# Fitting a nanobody to a helical patch on a hexapeptide-repeat transferase

The target is a bacterial protein of the hexapeptide-repeat transferase family, and the sequence used may be just one domain of it. The site is a mostly helical patch where leucines lie among polar and charged side chains.

Target sequence: MSLPNIGDFIDSPNSLLLSLIGKLTPWQALSELESLIDKLLLGLDSQEYLINNKQAIHKSATIEPNAQLKGSMIIGSNCFIANGSLVRGGVILEANCTIGHCSELKTAFLFTGSKLAHLNFVGDSVIGSDVNIEGGAVIANYRNEWLDKEIQIFHKNQHIATGVLKFGALVGNHSRIGANAVIAPGAILSPNTIIRRGEAVDQYQNT

Starting nanobody, 113 residues: DVQLQASGGGSVQAGGSLRLSCVASQNIANVPYMGWYRQVPGSQRERVALIIDYMTAYAGSVEGRFTISRDNAKNSIYLQMNNLKPEDSAVYYCRAYFSEFYWGQGTQVTVSS

This is the structural model for those sequences.
């Protein structure tokens, strides 16, 4: 059974994070995210990061008033976290990421340069480098409409059970997710994927 | 109080191999963060390879050539260095977290062209 490994979709030379999790499936990496944060915090440079209560924020990052930062996290250099956003459930942002106004990010890895523009929900997801998620787009993480809530994916012409009850997406580098698009749980998106505005994507059911 | 004893350095020609060892004075089975670092005189120490639990990571300059591993029964951390280059010449240090970080004393690696 050929599983989608993070490193097959994200190419970021010299990324410590990619070196650590690149051989894992996205749901395996996400299940260990809070524990990984705890251990990564041990090795962070306190001259570059402000570390408090399991939250490490690079001194160059900008956190606007009324952004809500809950739980463990690592916020990399030059990140911007806008007013009204909610970051929770374990999050690692590499450099130059943006969490826009009133966006919610839950249990996620964002690689360098990726952006949630406005009014997004992104949960239980691994987002590659230079991904842009336009306003209102949602990456859903829970199969509310299924009787059996186990997340399943479609990959290389096979349906694969993940063994987890929550998983959003693995989004390859340079992908563009259009405004108000809705990505159903269990998406595996190749690098340079373009999702049109308002598009509903469900890879498992559209096969 | 933890002692880390690094060994295995030496001189080798480019293209050669060396294996570094680091023996801990305490049990490493539950150590969450272990690694190898190197330092060239006049520069800061740089991370070469890391183990966090079962995950490993490598500096880009050594990826594909170096392999970090552990042997819990021997309380040892290893760095297998293949296809060595002159720019790999440095003092190599092991590091491990036993409620706080400890460093080994270093072992010299010299790669001649």
């Amino acid at each position: 059974m050929s599983l989608p490994n993070i490193g097959d979709f994200i190419d970021s030379p010299n990324s410590l994070l990619l070196s650590l999790i690149g051989k894992l499936t996205p749901w395996q990496a996400l299940s260990e995210l809070e524990s990984l944060i705890d251990k990564l915090l041990l090795g962070l440079d306190s001259q570059e990061y402000l570390i408090n209560n399991k939250q490490a924020i690079h001194k160059s990052a900008t956190i606007e008033p009324n952004a809500q930062l809950k739980g463990s996290m690592i916020i990399g250099s030059n990140c911007f976290i806008a007013n009204g956003s909610l970051v929770r459930g374990g999050v690692i942002l590499e450099a130059n990421c943006t969490i826009g106004h009133c966006s919610e990010l839950k249990t996620a890895f964002l690689f360098t340069g990726s952006k949630l523009a406005h009014l997004n929900f992104v949960g239980d997801s691994v987002i590659g480098s230079d991904v842009n998620i336009e306003g209102g787009a949602v990456i859903a993480n829970y199969r509310n409409e299924w009787l059996d809530k186990e997340i399943q994916i479609f990959h290389k012409n096979q349906h694969i059970a993940t063994g987890v009850l929550k998983f959003g997406a693995l989004v390859g580098n340079h992908s563009r997710i259009g405004a108000n698009a809705v990505i159903a749980p269990g998406a595996i998106l190749s690098p340079n994927t373009i999702i049109r505005r308002g598009e509903a994507v469900d890879q498992y059911q559209n096969t | 109080d933890v002692q880390l004893q690094a060994s295995g350095g030496g001189s080798v020609q480019a293209g050669g191999s060396l294996r570094l060892s680091c023996v801990a004075s305490q049990n490493i089975a539950n150590v969450p963060y272990m690694g190898w670092y190197r330092q060239v005189p006049g520069s800061q120490r740089e991370r070469v390879a890391l183990i966090i639990d079962y995950m490993t990571a490598y500096a880009g300059s050594v990826e594909g050539r170096f392999t970090i591993s552990r042997d819990n029964a021997k309380n040892s951390i290893y760095l297998q260095m293949n296809n060595l280059k002159p720019e790999d010449s440095a003092v190599y240090y092991c590091r491990a977290y036993f409620s706080e970080f400890y460093w080994g004393q270093g072992t010299q690696v010299t790669v001649s062209s």

Numbering runs sequentially along each chain, without an antibody scheme. Every structure and outcome here comes from computation, not measurement.

At the start, the binder's CDR2 lies across target S19, L20, E32, L36, K39 and L40. CDR1 and CDR3 meet around target L42, and framework R47 rests on target L16. Each mutant is made from, and compared with, the best design so far: the template.

## 1. D53N

Taken on its own, D53N is predicted to disfavor binding strongly. Binder D53 lies against target K39 and forms a salt bridge with it. Asparagine keeps the shape but drops the charge, and the mutant has no reliable pose. The lost pairing may matter in this version of the loop, but a poor fit for the amide is also possible.

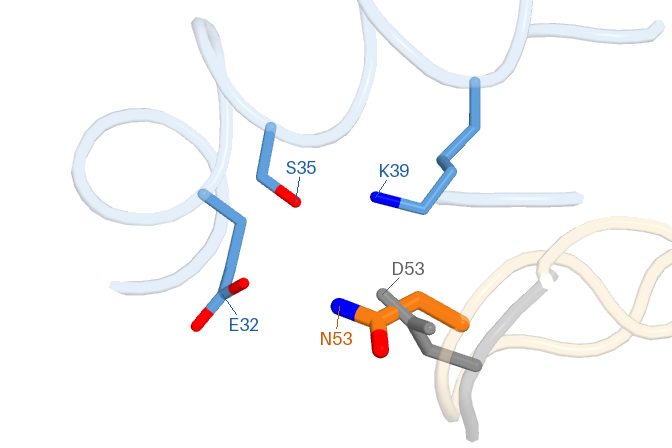
Binder D53N near target E32, S35 and K39, with the old side chain gray, the new one orange and target residues blue. These views use one predicted model apiece and draw its polar contacts as dashes; the text goes by what most predictions agree on, which may be fewer bonds.

## 2. M55A

Compared with the template, M55A gives much looser predicted binding. Binder M55 rests on target L36, and with alanine the complex cannot be placed with confidence. A methyl group probably offers too little hydrophobic bulk here.

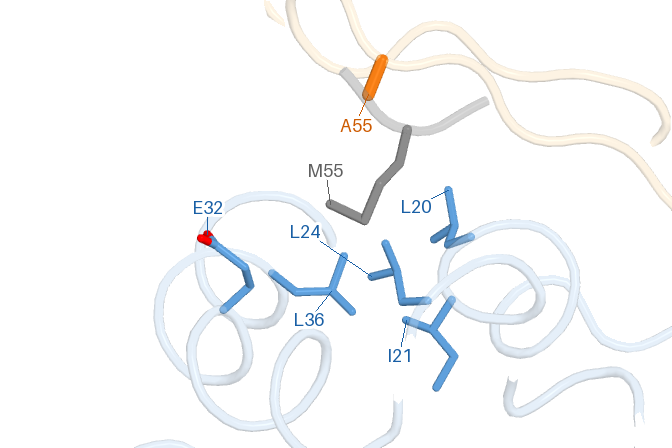
Binder M55A with target L20, I21, L24, E32 and L36.

## 3. Y33I and I52M

Next come Y33I and I52M, which together badly hurt predicted binding. Binder Y33 covers target G43, while I52 sits among target L20, L36, K39 and L40. Losing a flat ring or putting a flexible chain in that hydrophobic cluster could each be costly. No dependable pose emerges, and the two effects cannot be separated.

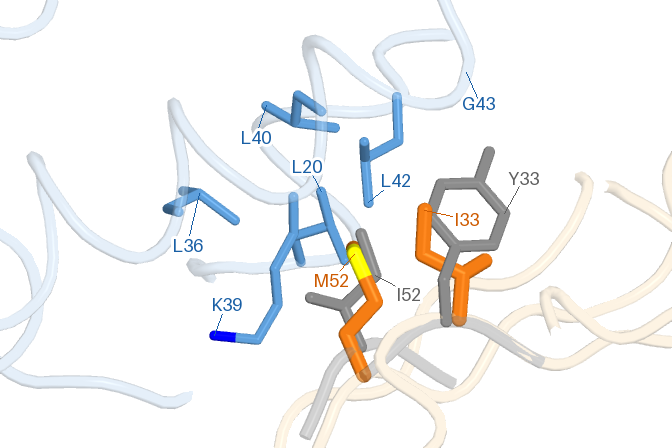
Binder I52M and Y33I with target L20, L36, K39, L40, L42 and G43.

## 4. P32V and Y97R

Given P32V and Y97R, predicted binding drops. Binder P32 touches target K39 and L42, whereas valine keeps only L42. Binder Y97 lies against that leucine too, and arginine trades this packing for a hydrogen bond to its backbone. Binder I52 also leaves target L40, and binder Y54 stops packing against target E32. The new bond apparently fails to repay these losses.

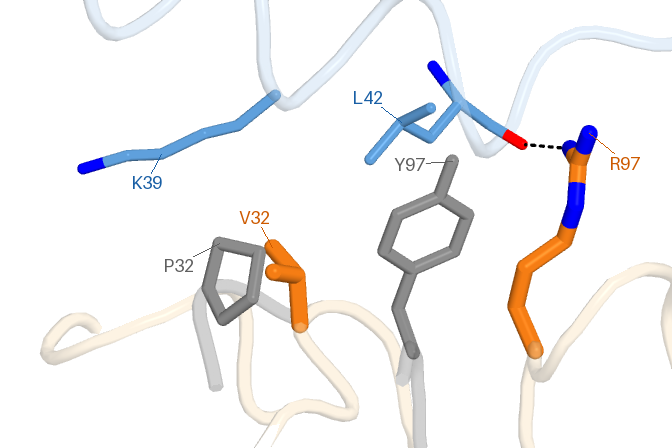
Binder P32V and Y97R with target K39 and L42.

## 5. Y97V

Y97V comes back with predicted affinity sharply down. The binder's tyrosine offers a broad face to target L42, and with valine the pose becomes uncertain. Valine is hydrophobic but likely too short to do the same job.

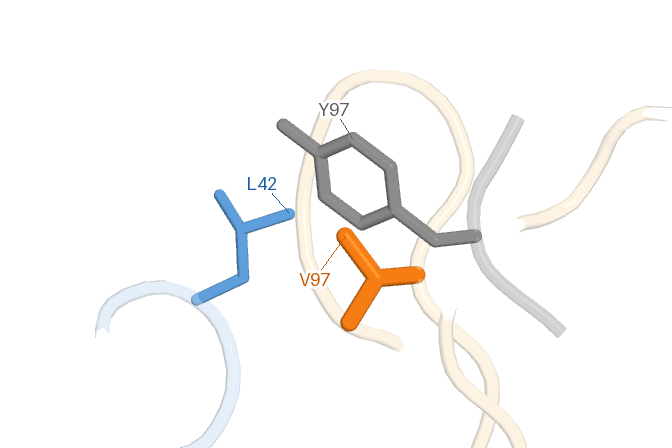
Binder Y97V beside target L42.

## 6. P32A and L50I

Taken together, P32A and L50I appear to disfavor binding heavily in the prediction. Alanine removes the binder's proline ring from target K39 and L42. Isoleucine moves the branch point of binder L50, which only grazes target L16. The mutant finds no convincing placement, and either edit could be responsible.

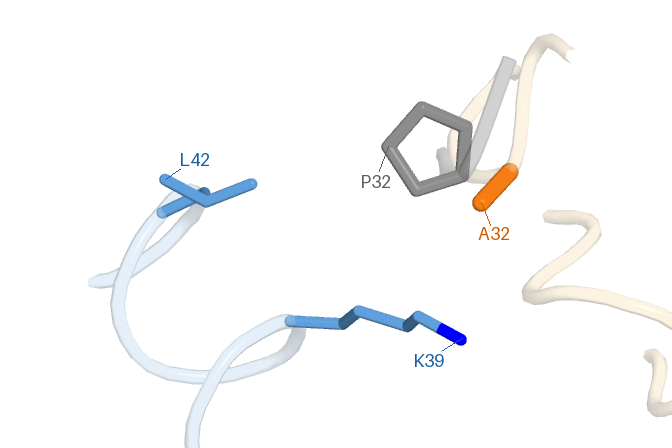
Binder P32A with target K39 and L42.

## 7. M55L and F101M

Against the template, M55L with F101M produces much tighter predicted binding. Binder position 55 shifts from target L36 to L20 and L24, although binder I52 gives up L20. Binder M101 keeps the contact that phenylalanine made with target L42. Leucine may nest better among the target's leucines, or methionine may adapt better to L42. Both edits enter the template, with the credit undivided.

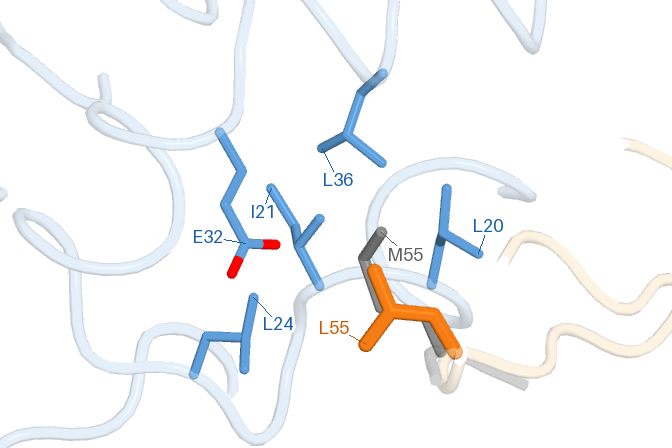
Binder M55L with target L20, I21, L24, E32 and L36.

## 8. A57G

Now consider A57G, which helps predicted binding. Binder A57 presses on target S19 and L20, while glycine only brushes these and L16. The contacts alone do not explain the gain, though glycine may relieve crowding or let the backbone settle. G57 is carried forward.

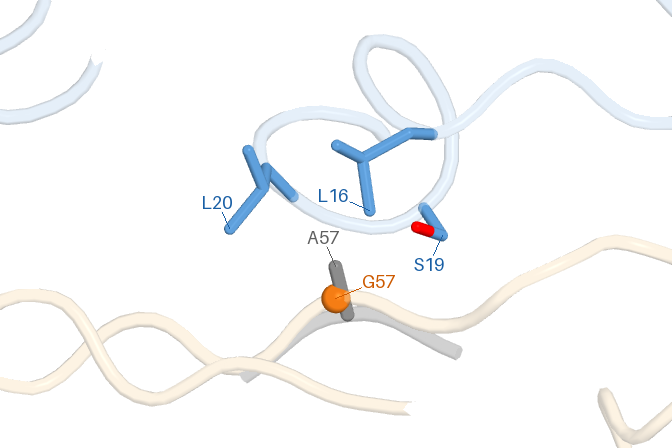
Binder A57G with target L16, S19 and L20.

## 9. L50G

With L50G, predicted binding falls steeply. Binder L50 makes only glancing contact with target L16 and L40, yet removing its side chain leaves no trustworthy pose. Such light contacts hardly account for this, so the leucine may also brace the binder's own surface.

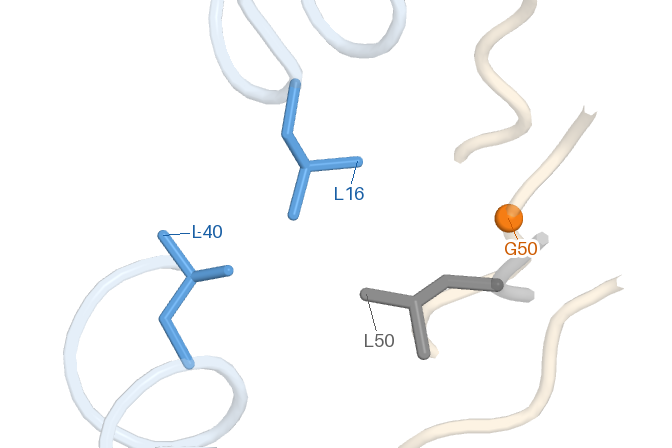
Binder L50G with target L16 and L40.

## 10. Y33L and L55F

For Y33L with L55F, predicted affinity is well down. Binder Y33 now lies on target L42 and G43, but leucine merely skims the stretch from K39 to G43. At binder position 55, phenylalanine keeps target L24 and adds L20 and E32. Meanwhile, binder Y54 no longer packs against target E32, and binder M101 loses target L42. The larger ring may crowd its neighbor, or the smaller residue at 33 may unsettle the contacts around L42.

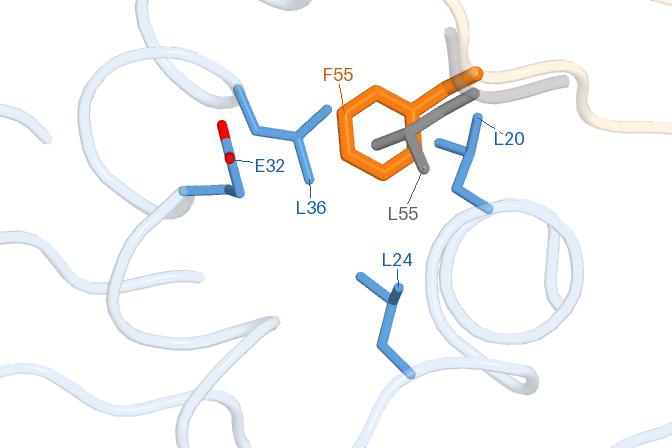
Binder L55F with target L20, L24, E32 and L36.

## 11. I52L and D53G

As a pair, I52L and D53G are predicted to favor binding. Binder L52 keeps target K39 and L40 and exchanges L36 for L20, while binder L55 loses target L24. Binder G53 gives up the salt bridge and scarcely reaches target K39.

The bridge is therefore dispensable in this setting, despite the result with D53N. Glycine may allow a backbone shape that asparagine does not, or leucine's fit may outweigh the loss. Both edits join the template.

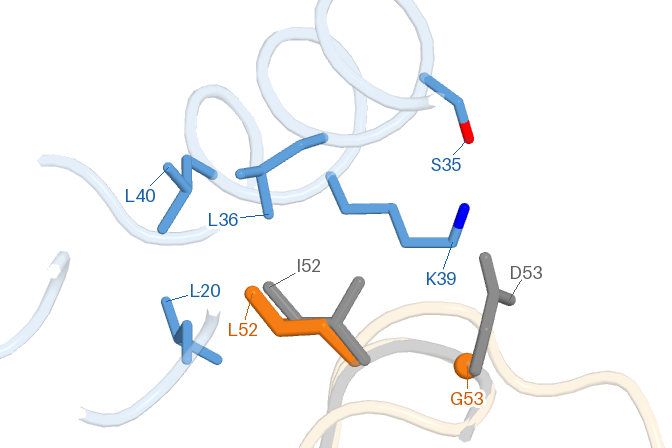
Binder I52L and D53G with target L20, S35, L36, K39 and L40.

## 12. P32S and Y33I

Relative to the template, P32S with Y33I yields far looser predicted binding. Binder S32 loses target L42 and hardly meets K39. Binder I33 lies on target K39 and L42 but leaves G43. The template's hydrogen bond from binder R95 to the backbone of target G43 disappears, as does binder M101's contact with L42. These CDR1 edits thus seem to disturb CDR3 as well.

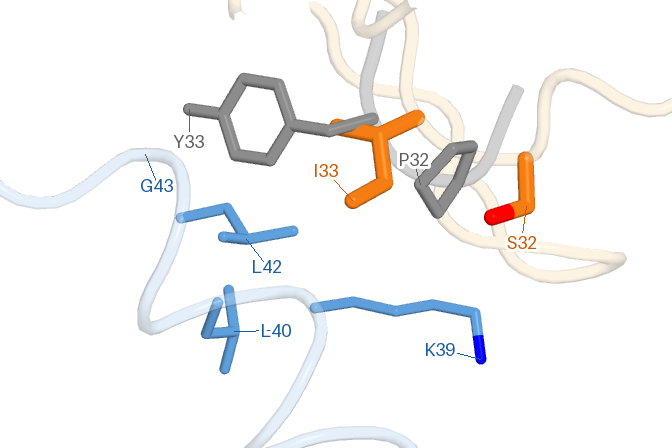
Binder Y33I and P32S with target K39, L40, L42 and G43.

## 13. Y33V and L52M

Turning to Y33V and L52M, the pair greatly hurts predicted binding. Binder M52 retains leucine's partners, target L20, K39 and L40. Binder V33 moves from target G43 toward K39, keeping L42, and the binder's R95 hydrogen bond and M101 packing vanish again. This repetition points toward the missing tyrosine, though it does not clear methionine.

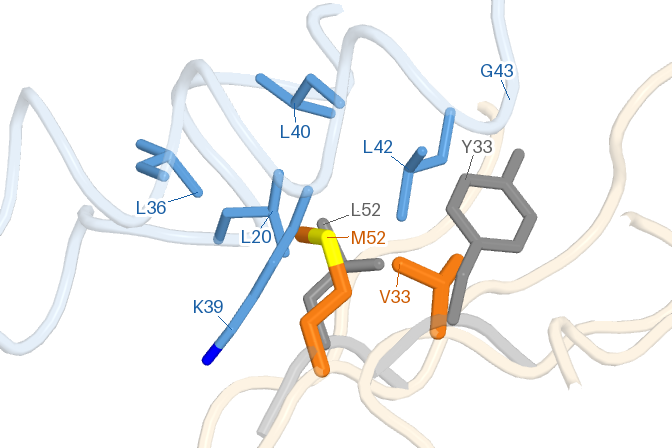
Binder L52M and Y33V with target L20, L36, K39, L40, L42 and G43.

## 14. T56M

Given T56M, predicted binding stays about level. Either side chain at this binder position only grazes target S19 and L20, so the added hydrophobic length seems to find nothing to bury. The template keeps threonine.

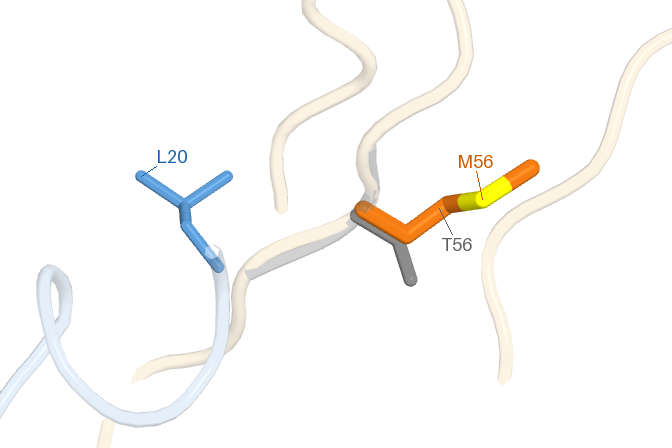
Binder T56M beside target L20.

## 15. L50I and Y97D

L50I with Y97D sends predicted affinity far down. In this template, binder L50 sits against target L16 and Y97 against target L42, and the mutant cannot be posed reliably. A short, charged aspartate is a poor partner for leucine, which fits the earlier results at 97, but isoleucine may contribute too.

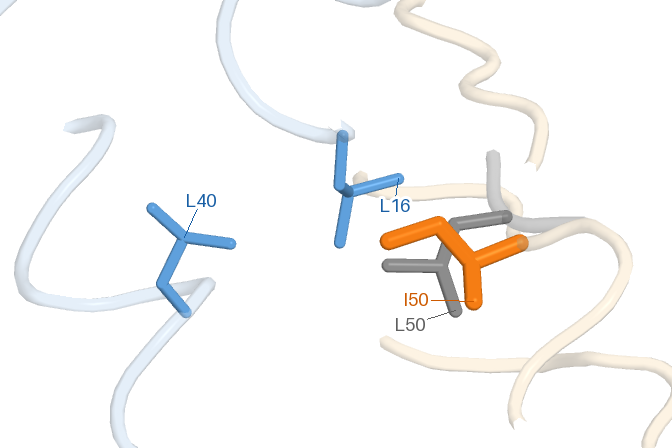
Binder L50I with target L16 and L40.

## 16. Y54L and G57R

Together, Y54L and G57R are predicted to disfavor binding severely. Binder Y54 lies against target E32 and hydrogen-bonds to it, a bond leucine's side chain cannot make. Arginine brings bulk and charge to binder position 57, close to target L16, S19 and L20. With no credible pose, both the lost bond and crowding remain plausible causes.

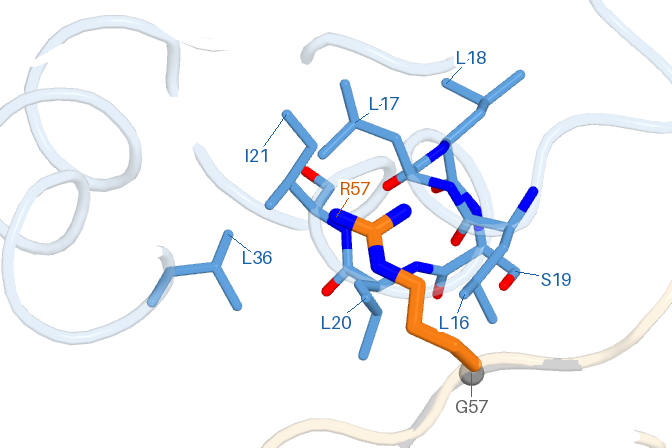
Binder G57R, laid onto the earlier design's pose, with target L16 through I21 and L36.

## 17. P32V

Compared with the template, P32V alone produces much looser predicted binding. The binder's proline spans target K39 and L42, while valine here holds only K39. In mutant 4 it held only L42, which suggests that proline's ring, or the backbone shape it imposes, is what lets this position reach both.

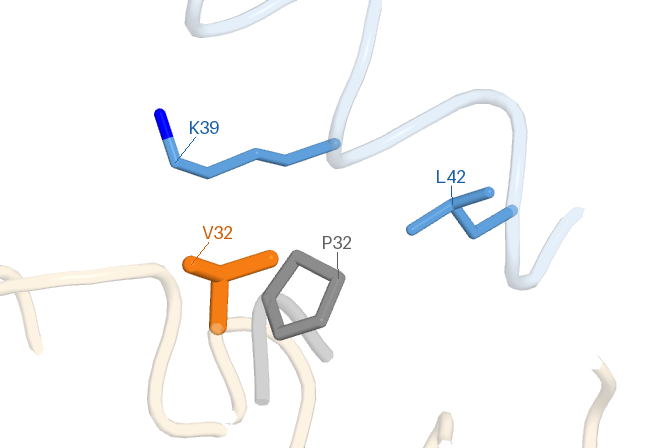
Binder P32V with target K39 and L42.

## The resulting design

The best design is mutant 11, carrying I52L, D53G, M55L, A57G and F101M. Its modelled interface is confident, and its predicted binding is far better than the start's.

Final sequence: DVQLQASGGGSVQAGGSLRLSCVASQNIANVPYMGWYRQVPGSQRERVALILGYLTGYAGSVEGRFTISRDNAKNSIYLQMNNLKPEDSAVYYCRAYFSEMYWGQGTQVTVSS

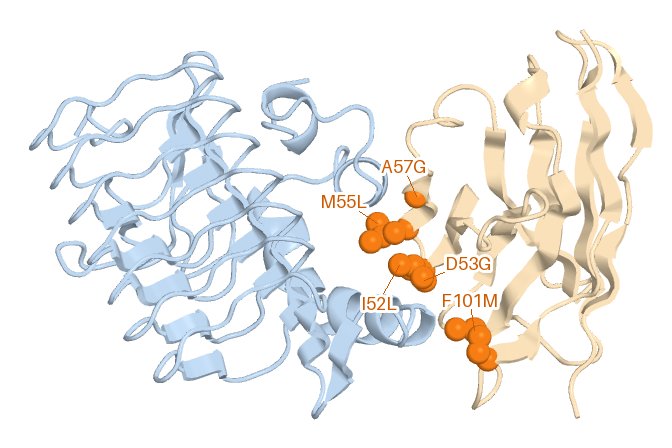
The whole final complex, with the target pale blue, the binder pale orange and side chains that differ from the start as orange spheres.

## What this target wants

The predictions favor hydrophobic cover for the target's leucines. Binder P32, Y33, Y97 and M101 gather around target L42. Binder L52 meets target L20, K39 and L40, and binder L50 and R47 rest on target L16. Hydrogen bonds locate this surface: binder Y54 to target E32, and binder Y58 and R95 to target S19 and G43 through backbone groups.

Within CDR2, the predictions favor glycine at 57 and, as parts of paired edits, leucine at 52 and 55 and glycine at 53. Position 56 tolerates methionine without gain, and target K39 does not always need a salt bridge.

They argue against replacing the binder's P32 or Y97, stripping the side chain at 50 or 55, and putting asparagine at 53. Aliphatic residues at 33 and 54, methionine at 52, isoleucine at 50, phenylalanine at 55 and arginine at 57 also look risky, although each was seen only alongside another edit.